Reading the interface between a minibinder and a CdiA nuclease domain

A threonine at the end of a helix marks this site, with aromatic side chains from the binder gathered around it and an arginine reaching for its backbone. It belongs to the target, a tRNA nuclease CdiA C-terminal domain-containing protein from Shouchella clausii. All structures and outcomes described here are computed predictions, not measurements.

Target sequence: MATTFILVKPAKVGEVVYDLLKARKVKTGGKGKGNLIGKLDGLTSAERKVVDDLLANGKKVEIIPTSTQSGVKTLDFLVNGVKTELKTLKNPNINTGVTRIQKGLKQGAETVIIDGRQAGLTTEQARQIINRATGTYSDNKIPGKIEIWTNAGLITYP

The starting 76-residue minibinder: MSREEFAAAFDRLRAAYFALMDLDDEDEDFPPDDRREYDRAMDEFNEFVEEGRETGSFEGAEEALERMRRFRRRLA

Co-folded model of the target and the binder:
Amino acid sequence: MATTFILVKPAKVGEVVYDLLKARKVKTGGKGKGNLIGKLDGLTSAERKVVDDLLANGKKVEIIPTSTQSGVKTLDFLVNGVKTELKTLKNPNINTGVTRIQKGLKQGAETVIIDGRQAGLTTEQARQIINRATGTYSDNKIPGKIEIWTNAGLITYP
Amino acid sequence: MSREEFAAAFDRLRAAYFALMDLDDEDEDFPPDDRREYDRAMDEFNEFVEEGRETGSFEGAEEALERMRRFRRRLA
Repeated sequence: MATTFILVKPAKVGEVVYDLLKARKVKTGGKGKGNLIGKLDGLTSAERKVVDDLLANGKKVEIIPTSTQSGVKTLDFLVNGVKTELKTLKNPNINTGVTRIQKGLKQGAETVIIDGRQAGLTTEQARQIINRATGTYSDNKIPGKIEIWTNAGLITYP
Repeated sequence: MSREEFAAAFDRLRAAYFALMDLDDEDEDFPPDDRREYDRAMDEFNEFVEEGRETGSFEGAEEALERMRRFRRRLA
């Protein structure tokens, strides 16, 4: 039954982040490790960090080049076969976090990952981003999965 | 306000809100005055959503919508 979805998610985020922090110490390769399909060319250093951590945490990451307009980078990612948008925050701005969610979902992603670690995003700010994004939909539900990475914990939606 | 009228008003305001989001560049921040106006518009939308869900009405939404559209046109 366990329908403590919203409250449980905030309360249990620290447990999930524990695996990500530990995975940063493990190099890719070996059994049960993630694998990379595609080229790293064109990734920003921030995107590279997210991909590296996903791989170290046992995820399969597929990088798919899309139509490129002059001077505009467009890469799609599949994480364990799921179309995933990878975003990094430079500042802990709540509205920017919401914008990243909305743009990623509008572009067809099923999951949006926001790396807020470098911005110093707190778990409370991550919850605020998710709560505000939820309110932008008429049925009060985000049509996708959200992962927000913080140094103190991973916040997920649902 | 009927449920249909509320949904239509919400959709119009949401469409203006998303049009502003398209201006928020991942790699380049707005100049300070534009960043403040953008954040004010975003905060205003959130307030209308919260109040509208409680009351079933978007009072003041037409003014907010017009401000968002003017800002969008100025920067587009």

Binder helix 1 brings F10, R14 and Y17 to that threonine, target T136. The following loop lies near target K87, R100 and K103, and helix 2 runs past target N95 and R132 toward N140. Each mutant is made from the current lead, initially this design, and compared with it.

The first mutant, M21->Q, Y38->E and R53->I, is predicted to bind far worse. In the current lead, M21 rests against target T99 and Q102, Y38 hydrogen-bonds to T99, and R53 bonds to the target backbone at G135, Y137 and S138. An isoleucine side chain cannot make such bonds, though the mutant has no reliable pose to inspect.

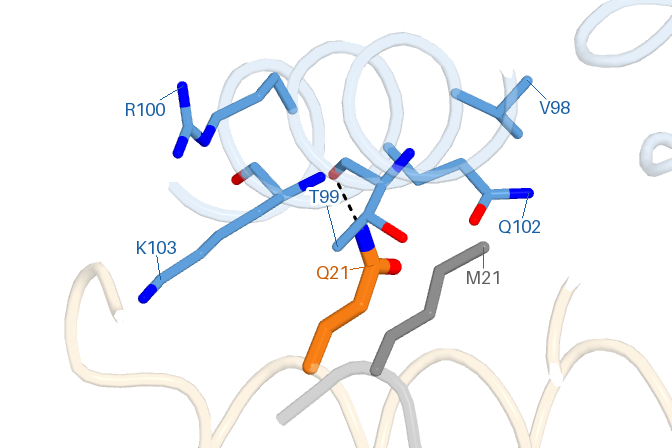
M21->Q near target T99, Q102 and K103, with the old side chain gray, the new one orange and target residues blue. The close-ups each come from a single predicted structure, whose polar contacts are dashed; the text follows the consensus of the predictions, so the two can differ.

With M21->N, N46->M and R53->N, predicted affinity is lower. Binder N46 originally leans on target R132. The new contacts are uncertain, but asparagine may be too short to do the work of either M21 or R53.

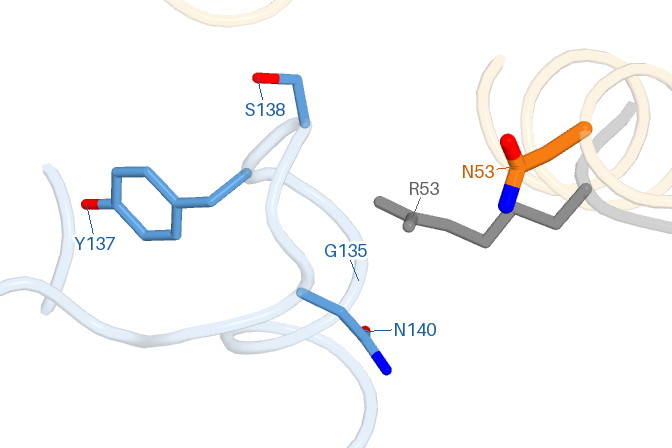
R53->N, laid onto the current lead's pose, near target G135, Y137, S138 and N140.

Combining F10->D, D24->N and N46->T is predicted to destabilize the complex greatly. Binder F10 covers target T136, Y137 and S138, while D24 touches target T99 and bonds through its backbone to K103. No dependable pose emerges; exchanging a ring for a small charged group plausibly costs packing.

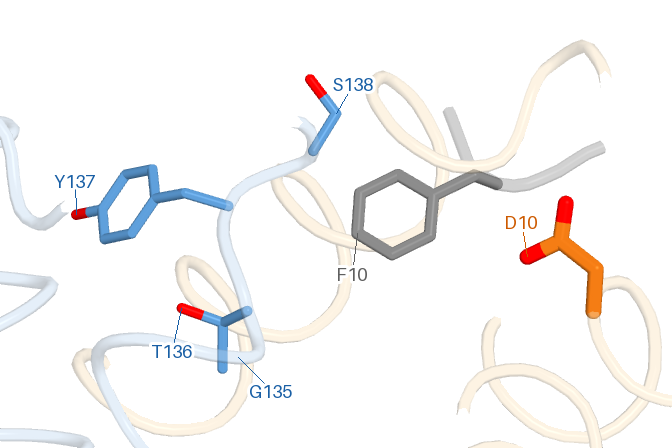
F10->D, laid onto the current lead's pose, beside target G135 through S138.

The mutant F18->H, M21->N and D24->Y is expected to be a much weaker binder. The original residues together cover target T99, Q102 and K103. Making the hydrophobic pair more polar may loosen this patch, but the mutant cannot be placed with confidence.

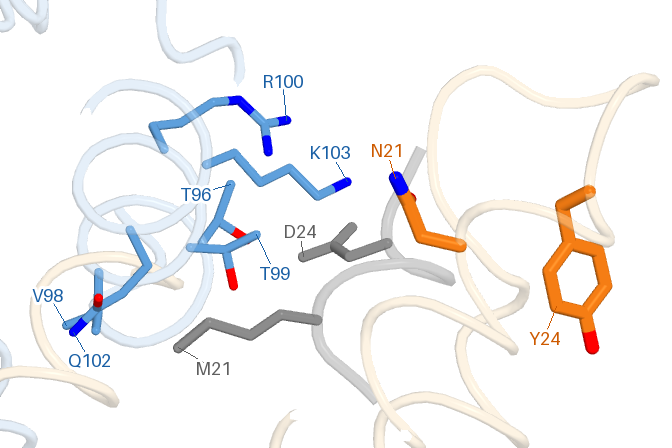
D24->Y and M21->N, laid onto the current lead's pose, near target T99, Q102 and K103.

F10->W, D27->N and Y38->F give a mutant predicted to bind worse. Binder D27 only grazes target K90, so the likelier causes are extra bulk at position 10 or loss of the hydroxyl that bonds to target T99. Its new contacts are unresolved.

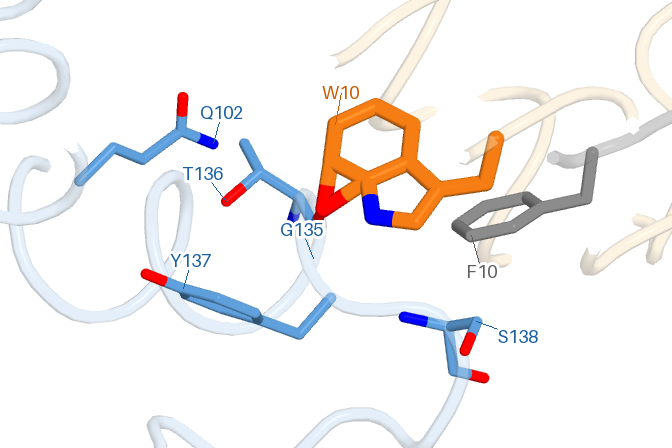
F10->W beside target T136, Y137 and S138.

For R14->Y, F18->L and F45->Y, predicted affinity is lower. Binder R14 bonds to the backbone of target T136, F45 lies against that threonine, and F18 meets target Q102. The fit around T136 may suffer, although no trustworthy pose shows how.

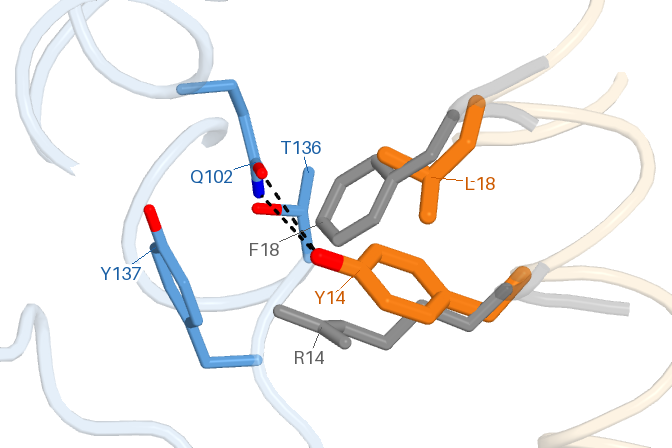
R14->Y and F18->L near target Q102, T136 and Y137.

The mutant F10->H, N46->H and E59->D is predicted to bind far better and becomes the current lead. H10 keeps the packing against target T136, Y137 and S138 and adds a hydrogen bond to the G135 backbone. Histidine offers a flat ring with polar nitrogens, which seems to suit exposed backbone. Binder H46 rests on target R132 as asparagine does, position 59 makes no lasting contact either way, and binder Y38 loses its bond to target T99. H10 is the most visible explanation, but its contribution is not isolated.

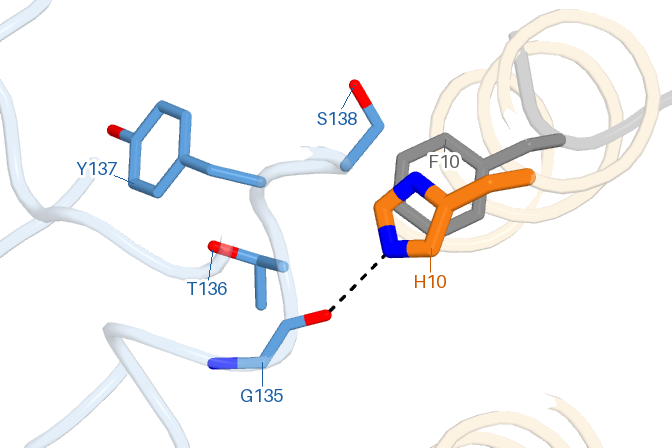
F10->H beside target G135, T136, Y137 and S138.

Together, F18->W, H46->D and R53->T are predicted to destabilize the complex severely. Locally there are gains: W18 reaches target K106, Y137 and the T136 backbone, and D46 forms a salt bridge with target R132. However, T53 abandons the target loop, the binder shifts, and H10 loses target G135, T136 and Y137. Attractive new contacts can come at a cost elsewhere.

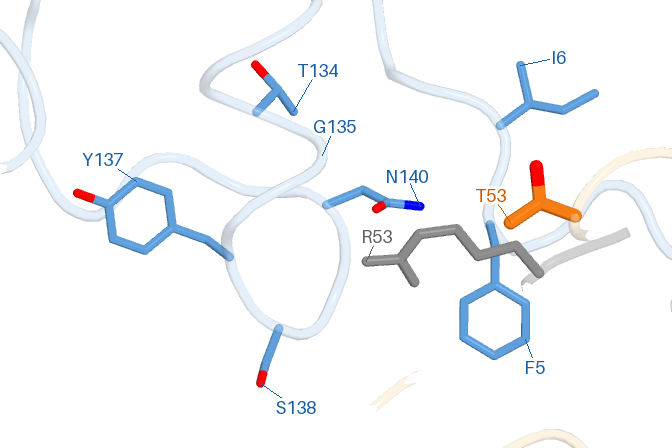
R53->T near target G135, Y137, S138 and N140.

R14->Q, Y17->F and D43->Y yield what is expected to be a much weaker binder. Binder R14 and Y17 both meet target T136, while D43 bonds to target N95 and pairs with R132. Tyrosine cannot supply that negative charge, a possible cause in the absence of a clear pose.

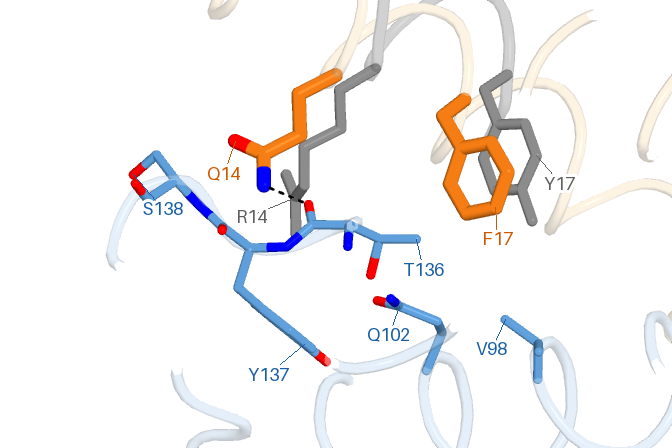
R14->Q and Y17->F near target Q102, T136 and Y137.

With H10->K, F18->Y and D39->H, predicted affinity is far lower. Lysine lacks the ring that lies on target T136 through S138, and position 39 gives up the carboxylate that bonds to target N93 and N95. Either could matter; the resulting arrangement is uncertain.

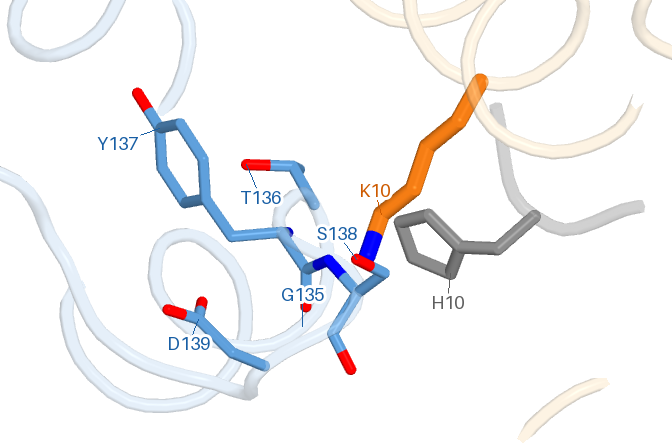
H10->K, laid onto the current lead's pose, beside target G135 through D139.

The combination D24->R, R35->L and D43->E is predicted to bind much worse. Arginine brings positive charge near target K103, leucine cannot keep R35's hydrogen bond to target T96, and glutamate lengthens the acid facing target N95 and R132. Without a reliable pose, these remain candidate explanations.

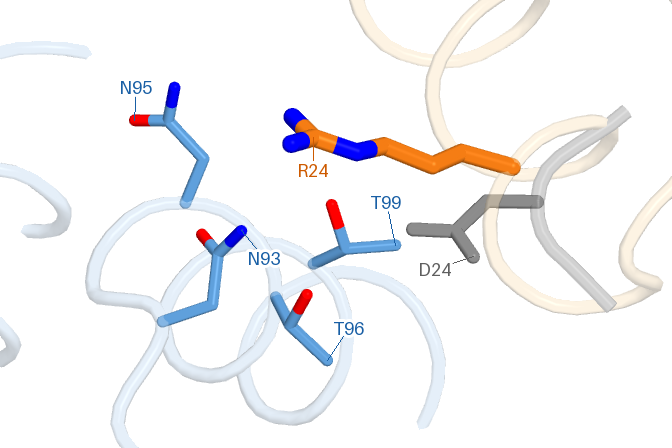
D24->R with target N93, N95, T96 and T99.

Introducing H10->Y, H46->Y and R53->Y is predicted to destabilize the complex greatly. The replaced residues meet the target between R132 and N140. Bulky tyrosines may fit this stretch poorly, though where they would settle is unclear.

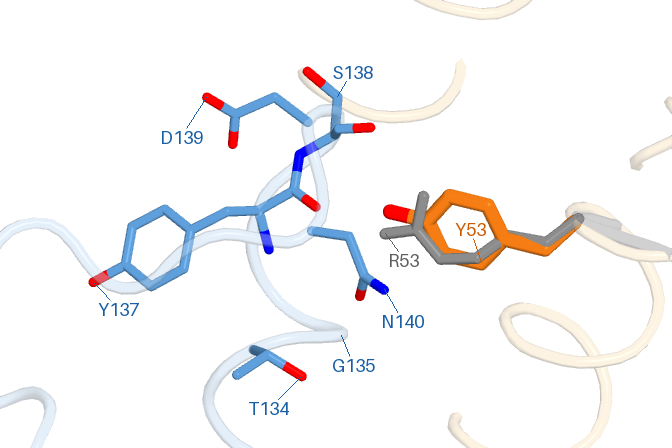
R53->Y, laid onto the current lead's pose, near target Y137, S138 and N140.

With E26->D, R35->Y and R53->H, the mutant is expected to be a stronger binder, and it becomes the current lead. Where E26 forms a salt bridge only with target K87, the shorter D26 also pairs with R100 and K103. Y35 preserves the bond to target T96 and adds packing and a hydrogen bond at N93. H53 bonds to the target backbone at G135 and Y137, rather than Y137 and S138, and nestles against G135, S138 and N140. Elsewhere, binder Y17 gains target Q102, M21 packs against target K103, and Y38 recovers target T99. Any of the replacements could contribute.

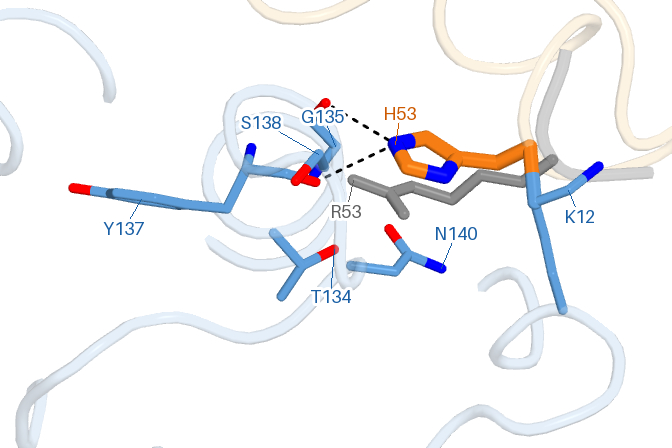
R53->H, with the earlier binder laid onto the new pose, near target G135, Y137, S138 and N140.

For H10->F, H53->R and E54->R, predicted affinity is far lower. F10 keeps its packing but cannot bond to target G135, while R53 keeps the backbone bonds but loses histidine's packing. Position 54 gives up a faint contact with target K12, and the binder shifts. Each histidine appears to combine jobs that its replacement only partly performs.

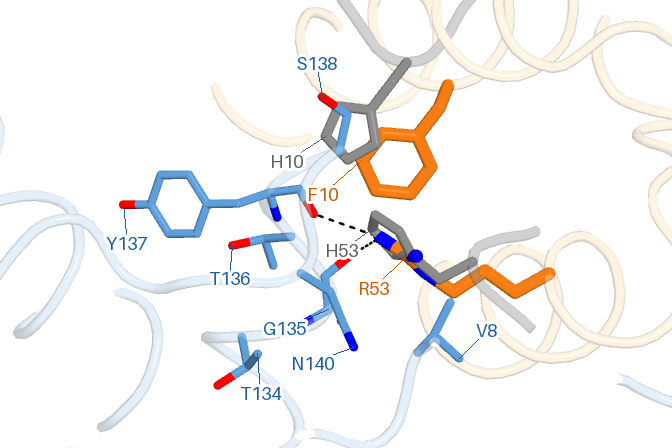
H53->R and H10->F around target G135 through S138 and N140.

The mutant H10->F, Y35->F and H53->R is predicted to bind worse. Positions 10 and 53 lose the same contacts as before, and F35 still touches target N93 but no longer bonds to N93 or T96. Binder D26 loses its bridge to target K87, while binder E28 gains target K90 and T96, perhaps softening the loss.

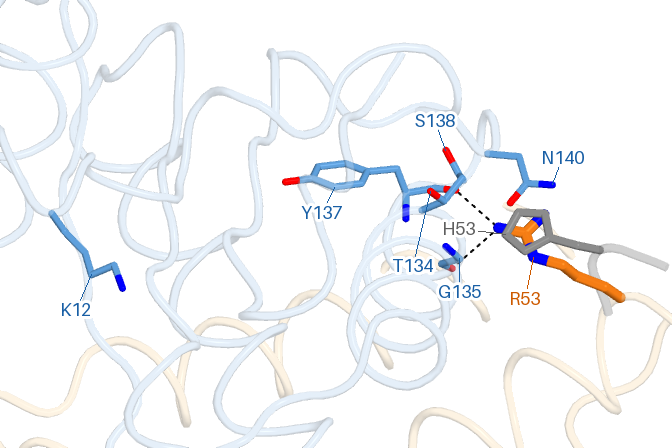
H53->R near target G135, Y137, S138 and N140.

Y35->F, D43->N and H53->R are together predicted to destabilize the complex sharply. N43 hydrogen-bonds to target N95 and R132 but forms no salt bridge, F35 lacks its hydroxyl bonds, and R53 loses the ring's packing. The pose moves, and binder R14 loses its bond to target T136. Keeping H10 is evidently not enough, and the charge at position 43 may matter.

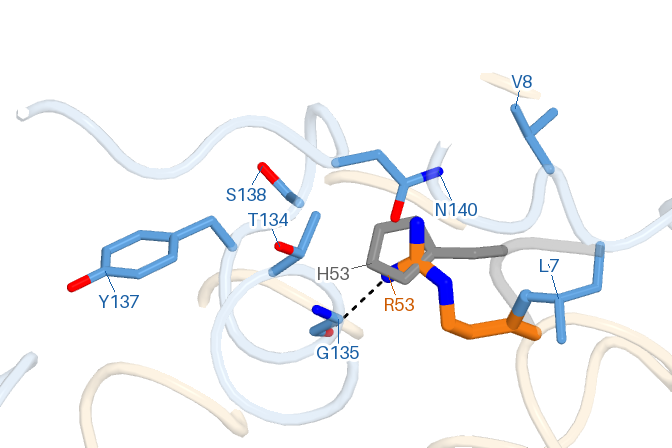
H53->R with target T134, G135, Y137 and N140.

H10->F, D26->P and H53->R produce what is expected to be a far weaker binder. Proline makes no stable contact where aspartate engages target K87, R100 and K103. Although R53 bonds to the target backbone, the binder shifts and its M21 leaves target Q102 and K103. This suggests that the acid helps hold this end of the interface.

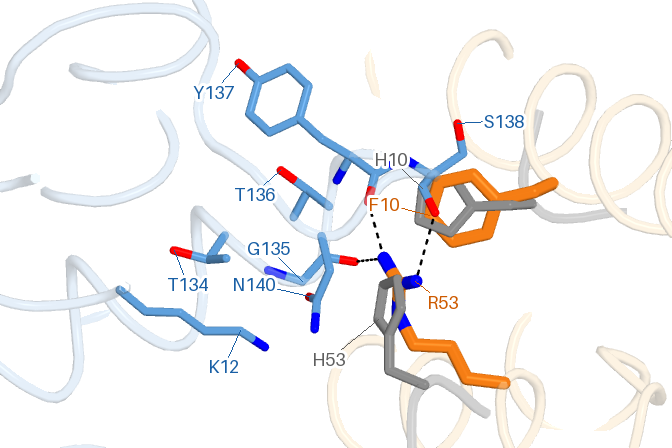
H53->R and H10->F near target T136, Y137, S138 and N140.

With H10->F, R14->Q and Y35->F, predicted affinity is much lower. F10 touches only target T136, Q14 bonds to target T99 instead of the T136 backbone, and F35 retains only packing on target N93. Binder H53 is still present, so it apparently cannot make up for these losses.

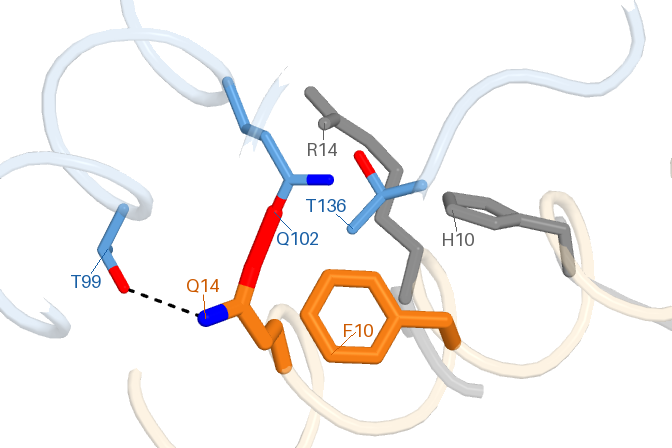
H10->F and R14->Q, with the current lead laid onto the new pose, near target T99, Q102 and T136.

The best design overall carries F10->H, E26->D, R35->Y, N46->H, R53->H and E59->D. It is predicted to bind far better than the start, with a confidently modelled interface.

Final sequence: MSREEFAAAHDRLRAAYFALMDLDDDDEDFPPDDYREYDRAMDEFHEFVEEGHETGSFDGAEEALERMRRFRRRLA

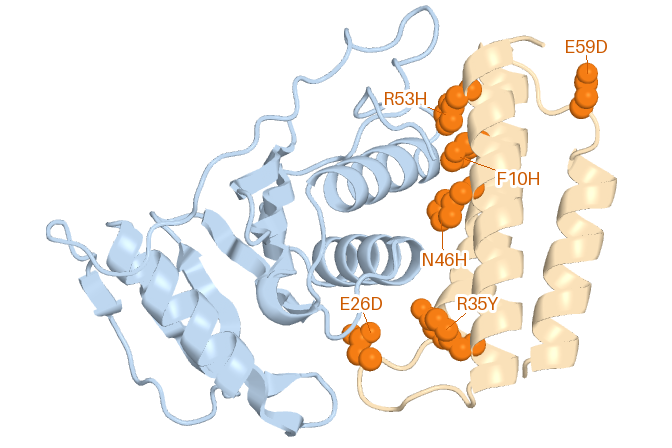
The whole final complex, with the target pale blue, the binder pale orange and side chains that differ from the start as orange spheres.

The predictions favor a binder that both packs against and hydrogen-bonds to the target backbone from G135 to S138, using histidines at binder positions 10 and 53 and arginine at 14. They favor aspartate at 26 facing target K87, R100 and K103, and at 43 facing target R132. Binder Y35, Y38 and D39 supply hydrogen bonds to target N93, N95, T96 and T99, while binder Y17, F18 and M21 provide packing around target Q102.

Because replacements come in groups, each preference is an inference. The predictions argue against removing those acids, stripping the tyrosine hydroxyls, making M21 polar, or exchanging the histidines at 10 and 53 for side chains that only pack or only hydrogen-bond.